Side-chain swaps in an antibody Fv against a PilZ domain

The surface this antibody Fv covers is a set of strands and adjoining loops on a PilZ domain-containing protein from Betaproteobacteria. It mixes lysines, arginines and glutamates with nonpolar side chains and accessible backbone. All structures here are computed, and each verdict rests on a prediction of the interface, not on measured binding.

Target sequence: MPPFDPYHERRGARRLQMGCKARIKSLHTGETHYGECVDLSVDGMAFRSSFVPQHGERLSVIVLAPAVGGLPGKPLEAEVEVRRCNEVKRGLVYEIGTRIIKRKN

Starting design: VH: QVQLQQSGAELVKPGASVKISCKASGYTFTDSDTNWVKQRPGKGLEWIGQISFYNGRTNYNGKFKGKATLTADKSSSTAYMQFSSLTSEDSAVYFCARSETDHPYYIDYWGQGTTLTVSS VL: DIQMTQTTSSLSASLGDRVSISCRASQDVSGFLNWYQQKPDGTVKLLIHYASQLHSGVPSRFSGSGFGTDYSLTITNLEQEDIATYFCQQDWGQTQTFGAGTKLEIK

Structure prediction before any mutation:
Amino acid sequence: MPPFDPYHERRGARRLQMGCKARIKSLHTGETHYGECVDLSVDGMAFRSSFVPQHGERLSVIVLAPAVGGLPGKPLEAEVEVRRCNEVKRGLVYEIGTRIIKRKN
Amino acid sequence: QVQLQQSGAELVKPGASVKISCKASGYTFTDSDTNWVKQRPGKGLEWIGQISFYNGRTNYNGKFKGKATLTADKSSSTAYMQFSSLTSEDSAVYFCARSETDHPYYIDYWGQGTTLTVSS
Amino acid sequence: DIQMTQTTSSLSASLGDRVSISCRASQDVSGFLNWYQQKPDGTVKLLIHYASQLHSGVPSRFSGSGFGTDYSLTITNLEQEDIATYFCQQDWGQTQTFGAGTKLEIK
């Protein structure tokens, strides 16, 4: 399984760009954080948030689909593992790259 | 079948402590959170907190921090809630309820409730 | 904490009617809004999650709608077994909170 990397095409994986509201719950601490899902592929997800996780941290995430015609779609539910966390705006916004462990729907 | 069996009704005096149990069956206990909810007569529902068996973490409603203590015994698939320094305001029905780790965003199965009466 | 308001504490309707129960959150809960039914014997069951997702085994005459802060539960073709108190609950915040409930009676 290739690592989550927005600059490379991967065989068997397809990336989608999304600006979708997300709720992120740490399975290690139980704390709830909020952000946006900004990239989605068959095996990975990337988020933007003020949350600074540890590498390998397991997260339970829910991602809201963009509203179409004023009606929200079904949310995506998944458990993911943190693979990277890059500073986008120091102290305010980080990009969190994750590997999908389990799709719940 | 998913089932949560709660311990029986309790009648206690003010200032005492009580421990209510919630035995789970029909699902993988370590893949779930156990929630606790208070309901006073004629009142709505108040979430007390939850305990996760993934790593033992607890989260409490701030109103119940220092009042309730959530624990669990993995070997018996039993969650516990202990109240201390009881007052008449603690008289209520208490529910335990499951949320799966896979669907941690809602509570899906509820125990039968345990009535606690605090009376002098 | 996010406060959940159900302004109607009780309502009465006839068999076969259509009713709607309202729930308002003090801030945007982004569809993380669930509905529960509590029967007179105290039994509590999940009806709806994510504002509009019907839980497994729940009759299709139940439906949920809403977005942001304003949500509703709709019941069509009311049946005798629908006598219950209905609670909304948000799971967007760190602390889960419930509405005060709406008691449904059938004449």

Numbering runs sequentially along each chain, without an antibody scheme. Binder residues are marked VH or VL, and all others belong to the target. Each variant is made from, and compared with, the best design so far, called the reference.

1. Histidine in place of VL Gln94, in CDR-L3, underperforms in silico. The glutamine hydrogen-bonds to both the side chain and backbone of Thr32. A shorter, stiffer imidazole may be unable to reproduce that arrangement, but the variant's pose is too uncertain to tell. The starting design remains the reference.

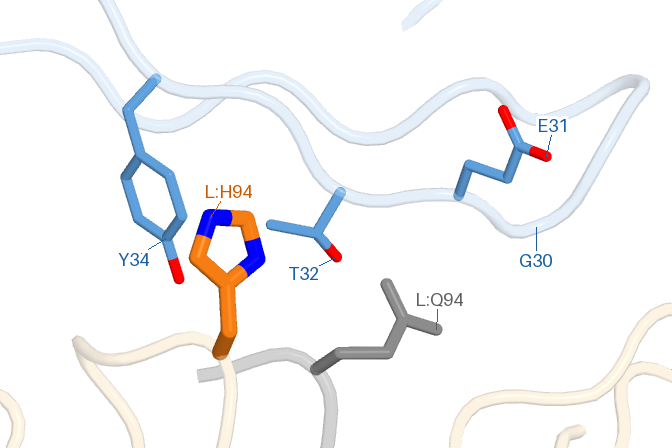
Histidine in place of VL Gln94 near Gly30, Glu31, Thr32 and Tyr34, with the old side chain gray, the new one orange and target residues blue, as in all close-ups. The close-ups each come from a single predicted structure, whose polar contacts are dashed; the text counts only contacts that most of the models share.

2. Glutamine in place of VH Arg57, in CDR-H2, comes out behind in the prediction. The arginine rests against Thr29 in a target loop. Glutamine gives up length and positive charge, either of which could matter; without a reliable pose, the cause stays open.

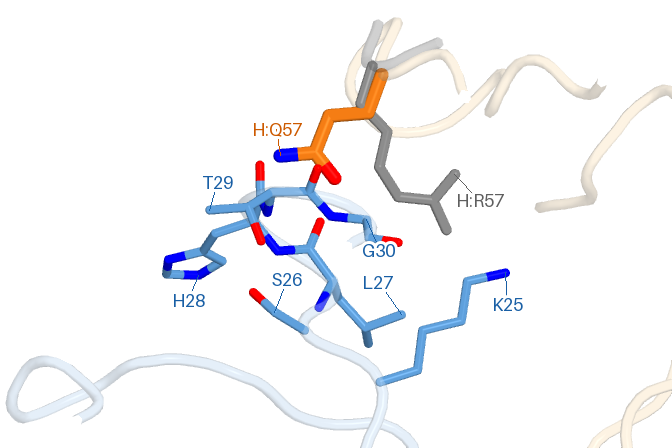
Glutamine in place of VH Arg57, overlaid on the earlier design's pose, beside the stretch from Lys25 to Gly30.

3. Asparagine in place of VL Asp91, in CDR-L3, is a predicted loss. The aspartate forms a salt bridge with Arg23 and also hydrogen-bonds to it through its own backbone. Asparagine keeps the shape but removes the charge, suggesting that the ion pair matters here, although the variant cannot be placed with confidence.

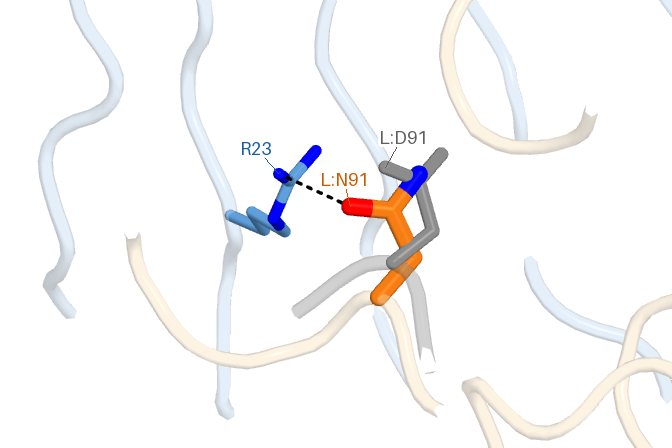
Asparagine in place of VL Asp91, with Arg23.

4. Threonine in place of VL Asp91 is predicted to be damaging, again with no dependable pose. Its neutral, branched side chain cannot form a salt bridge with Arg23 either. The missing carboxylate is the simplest explanation covering both replacements, and the aspartate stays.

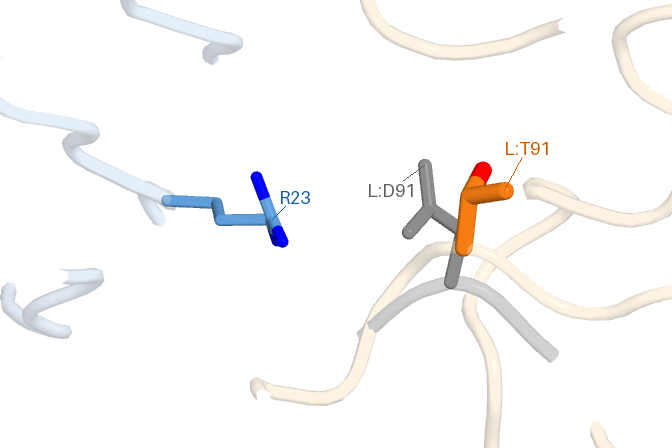
Threonine in place of VL Asp91, with Arg23.

5. Tryptophan in place of VL Phe32, in CDR-L1, underperforms in silico. The phenyl ring lies against Ile62 and Leu64, a natural match of nonpolar surfaces. The larger indole may not fit that space, though the modelled complex is too doubtful to demonstrate crowding.

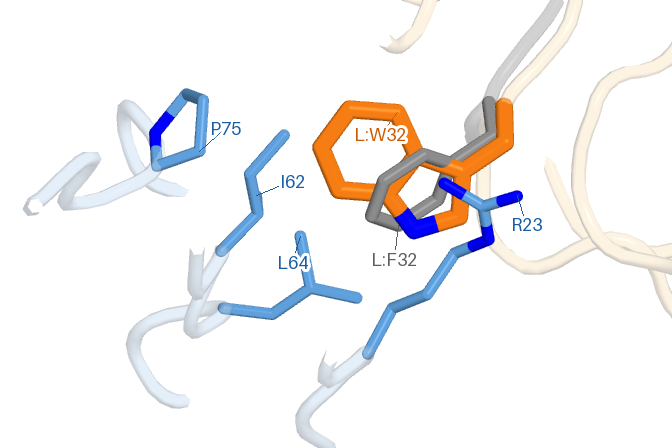
Tryptophan in place of VL Phe32, among Arg23, Ile62, Leu64 and Pro75.

6. With serine in place of VL Tyr50, in CDR-L2, the design comes out behind in the prediction. Tyrosine covers Pro75 and Glu77 and hydrogen-bonds to the glutamate. Serine keeps a hydroxyl but lacks the ring and its reach, so it probably does neither job. Where this variant sits on the target is unresolved.

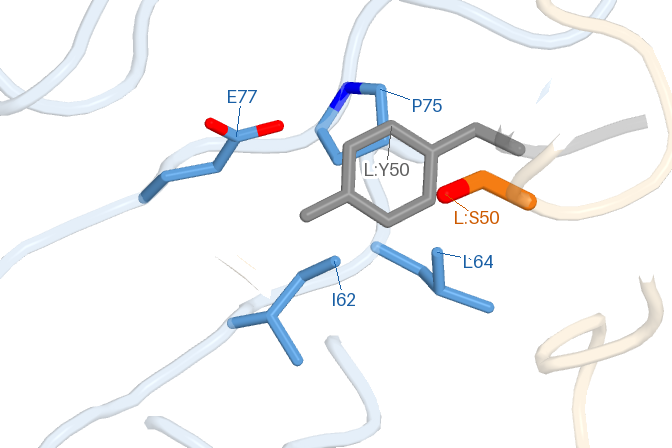
Serine in place of VL Tyr50, near Ile62, Leu64, Pro75 and Glu77.

7. Threonine in place of VL Gln94 gives a predicted loss, and no trustworthy pose emerges. Like histidine, threonine can hydrogen-bond but is shorter than glutamine. Together, the two results suggest that engaging Thr32 takes a long, flexible polar group. The reference is still the starting design.

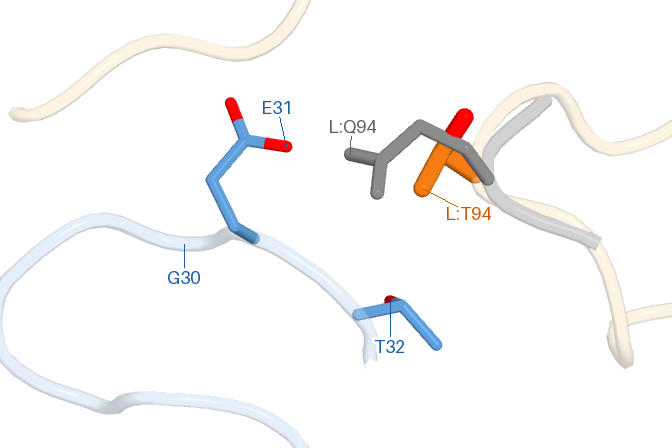
Threonine in place of VL Gln94, superimposed on the earlier design's pose, with Gly30, Glu31 and Thr32.

8. Serine in place of VH Asp102, in CDR-H3, outperforms in silico. The aspartate has a salt bridge with Lys102 and contacts Lys104, but it also sits close to the negative Glu79. Serine gives up those contacts and hydrogen-bonds to Ser60 through its backbone. Elsewhere, VL Trp92 gains a backbone hydrogen bond to Arg23, while VH Asp33 loses its salt bridge with Lys25. Relief from repulsion by Glu79 plausibly outweighs the lost ion pairs. This variant becomes the reference.

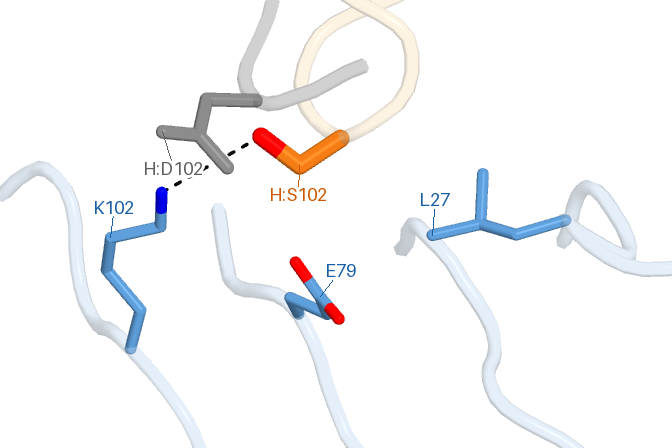
Serine in place of VH Asp102, with the old binder laid onto the new pose, near Leu27, Glu79 and Lys102.

9. Phenylalanine in place of VH His103, in CDR-H3, brings a large predicted gain. In the current reference, the histidine leans only on Lys104. Phenylalanine spreads over Glu77, Ala78, Lys102, Arg103 and Lys104. Although most of these residues are charged, their aliphatic stems offer a surface that probably suits a broad nonpolar ring better than a polar imidazole. VH Ser102 now hydrogen-bonds to Glu79, and the salt bridge between VH Asp33 and Lys25 returns. The swap is carried forward alongside VH Ser102.

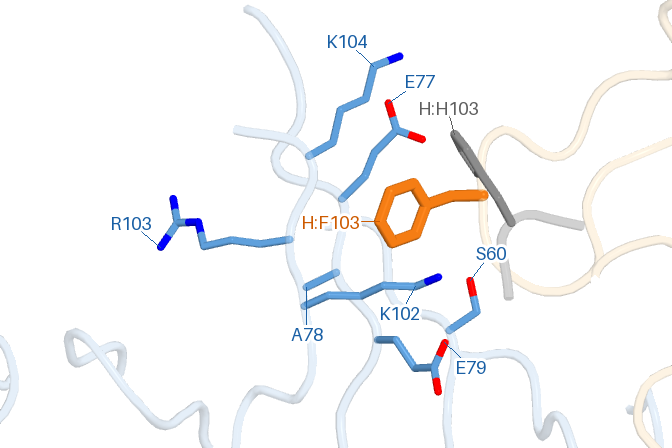
Phenylalanine in place of VH His103, with Ser60, Glu77, Ala78, Glu79, Lys102, Arg103 and Lys104.

10. Threonine in place of VH Arg57 is predicted to be damaging. Here the arginine lies along Thr29 and Gly30, uncomfortably near the positive Lys25. Threonine removes that repulsion, stays against Thr29 and hydrogen-bonds to the backbone of His28. However, the Gly30 contact goes, as do hydrogen bonds from VH Asn59 to the Thr29 backbone and from VL Gln94 to the Gly30 backbone. Since glutamine also loses, arginine's full length or charge may help seat this loop, and it stays.

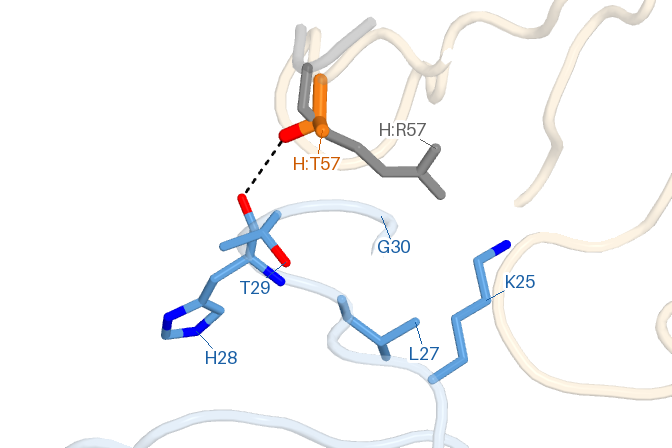
Threonine in place of VH Arg57, alongside Lys25, Leu27, His28, Thr29 and Gly30.

11. Alanine in place of VH Tyr54, in CDR-H2, is predicted to be tolerated, finishing about level with the reference. The tyrosine rests on Leu27, whereas alanine makes no lasting contact. VH Arg57 picks up contacts with Leu27 and His28, while the salt bridge from VH Asp33 to Lys25 and the hydrogen bond from VH Asn55 to the His28 backbone disappear. The ring seems dispensable, perhaps because neighbours compensate. With no gain, the swap is not kept.

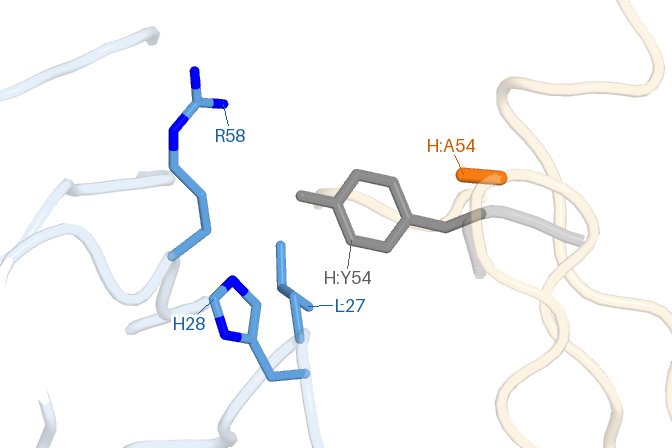
Alanine in place of VH Tyr54, with Leu27, His28 and Arg58.

12. Tyrosine in place of VH Asp33, in CDR-H1, comes out ahead in the prediction. A salt bridge with Lys25 gives way to a ring lying against that lysine, whose long hydrocarbon stem suits an aromatic partner. VH Arg57 leaves the vicinity of Lys25, forms a salt bridge with Glu31 and hydrogen-bonds to the Thr29 backbone. VH Thr101 settles against Leu27, though VH Ser102 loses its backbone bond to Ser60. The benefit may come from both the ring and this rearrangement. VH Tyr33 joins the reference.

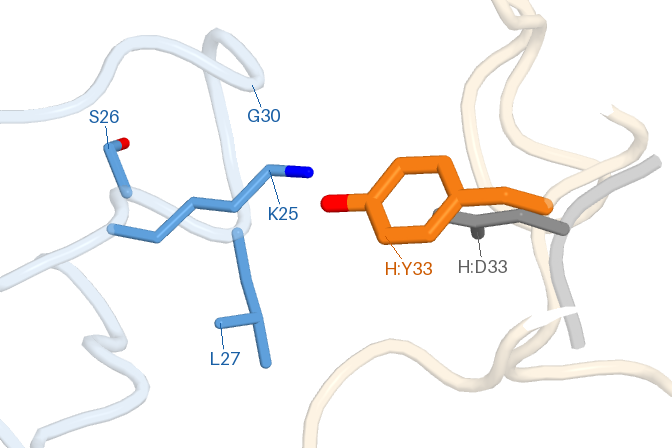
Tyrosine in place of VH Asp33, beside Lys25, Ser26, Leu27 and Gly30.

13. Valine in place of VH Phe103 underperforms badly in silico. The binder shifts, and valine contacts Ile62, Pro75 and Glu77, abandoning the ring's seat on Ala78 and Lys102 through Lys104. Contacts of VH Tyr33 and VH Gln50 with Lys25 vanish too, and new ones, such as VH Tyr105 against Arg23, do not make up the difference. Taken with histidine, this suggests the position needs both breadth and nonpolar character. Phenylalanine is retained.

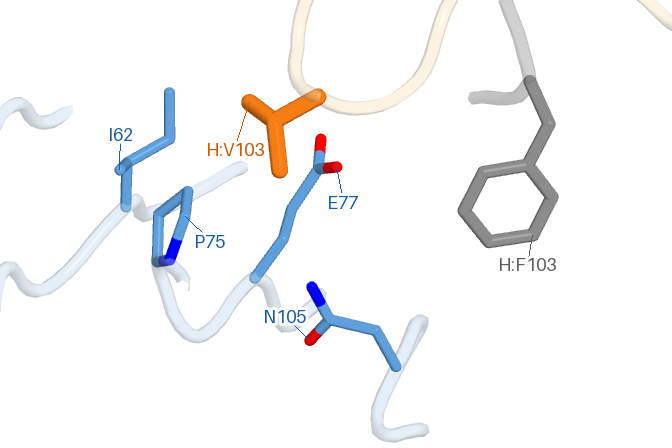
Valine in place of VH Phe103, with the old binder overlaid on the new pose, near Ile62, Pro75, Glu77 and Asn105.

14. Threonine in place of VH Tyr33 is a predicted loss. Unlike the ring, threonine has no persistent contact with Lys25 or any other target residue. VH Arg57 drifts back toward Lys25 and loses Glu31, and VH Thr101 leaves Leu27. Threonine is neutral too, so tyrosine's advantage over aspartate probably comes from its bulk more than from removing a charge. Tyrosine stays.

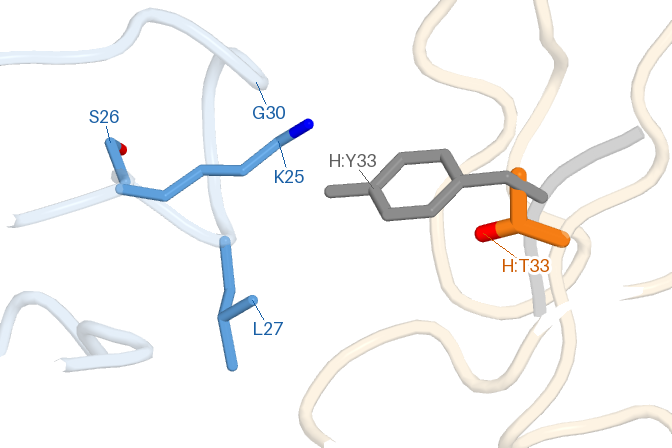
Threonine in place of VH Tyr33, beside Lys25, Ser26, Leu27 and Gly30.

15. Aspartate in place of VL Gly93, in CDR-L3, comes out far behind in the prediction. Glycine only grazes Arg23, Thr32 and Tyr34; aspartate brushes Tyr34 alone and forms no salt bridge with Arg23. The binder moves, VH Tyr33 trades its packing on Lys25 for a hydrogen bond, and VH Gln50 and VH Asn55 lose their bonds to Lys25 and His28. Such light local contacts do not explain so large an effect. The loop may need glycine's small size or backbone freedom, and the swap is dropped.

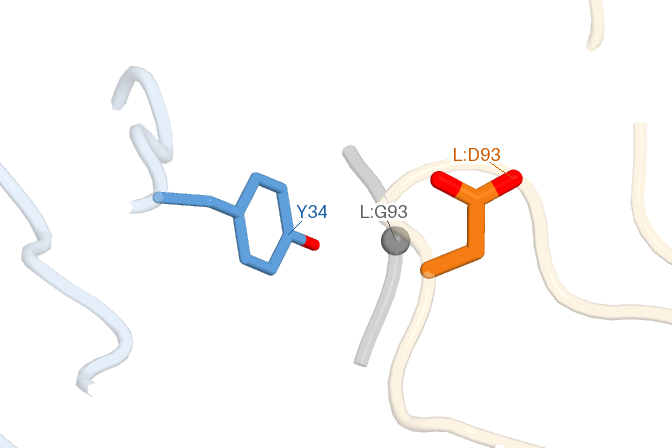
Aspartate in place of VL Gly93, with Tyr34.

The best design overall is variant 12, which carries Tyr33, Ser102 and Phe103 in VH and leaves VL unchanged. It comes out far ahead of the start in the prediction, with a confidently modelled interface.

Final design: VH: QVQLQQSGAELVKPGASVKISCKASGYTFTDSYTNWVKQRPGKGLEWIGQISFYNGRTNYNGKFKGKATLTADKSSSTAYMQFSSLTSEDSAVYFCARSETSFPYYIDYWGQGTTLTVSS VL: DIQMTQTTSSLSASLGDRVSISCRASQDVSGFLNWYQQKPDGTVKLLIHYASQLHSGVPSRFSGSGFGTDYSLTITNLEQEDIATYFCQQDWGQTQTFGAGTKLEIK

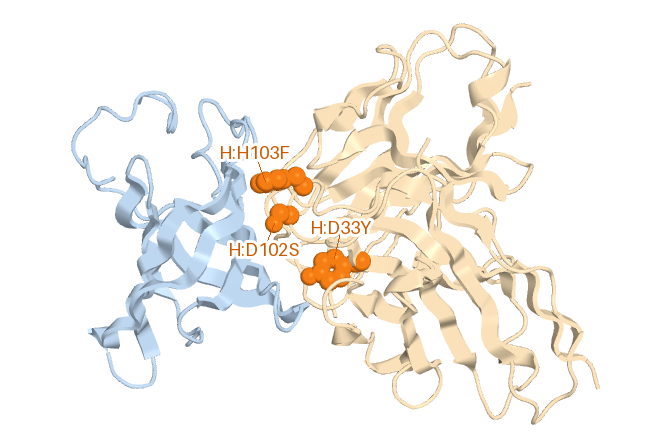
The whole final complex, with the target pale blue, the binder pale orange and side chains that differ from the start as orange spheres.

For this target, the predictions favor aromatic rings laid over the stems of charged residues: phenylalanine at VH 103 across Glu77, Ala78 and Lys102 through Lys104, and tyrosine at VH 33 against Lys25. Beside Glu79, they favor neutral serine over aspartate at VH 102. VH Arg57 is preferred along the Thr29 loop, where it finally pairs with Glu31, while the ring at VH 54 appears optional.

In VL, they favor keeping Phe32 over Ile62 and Leu64, Tyr50 over Pro75, Gln94 at Thr32 and Asp91 at Arg23. These preferences come from variants with uncertain poses, and VL Asp91 keeps only its backbone bond in the final model. VL Trp92, against Lys21, Arg23 and Tyr34, and VL Asp28, paired with Lys21, also carry the interface but are untested. The swaps to avoid, on these predictions, are shrinking the rings at VH 33, VH 103 or VL 50, enlarging VL Phe32, shortening VH Arg57 or VL Gln94, neutralizing VL Asp91, and putting an acid at VH 102 or VL 93.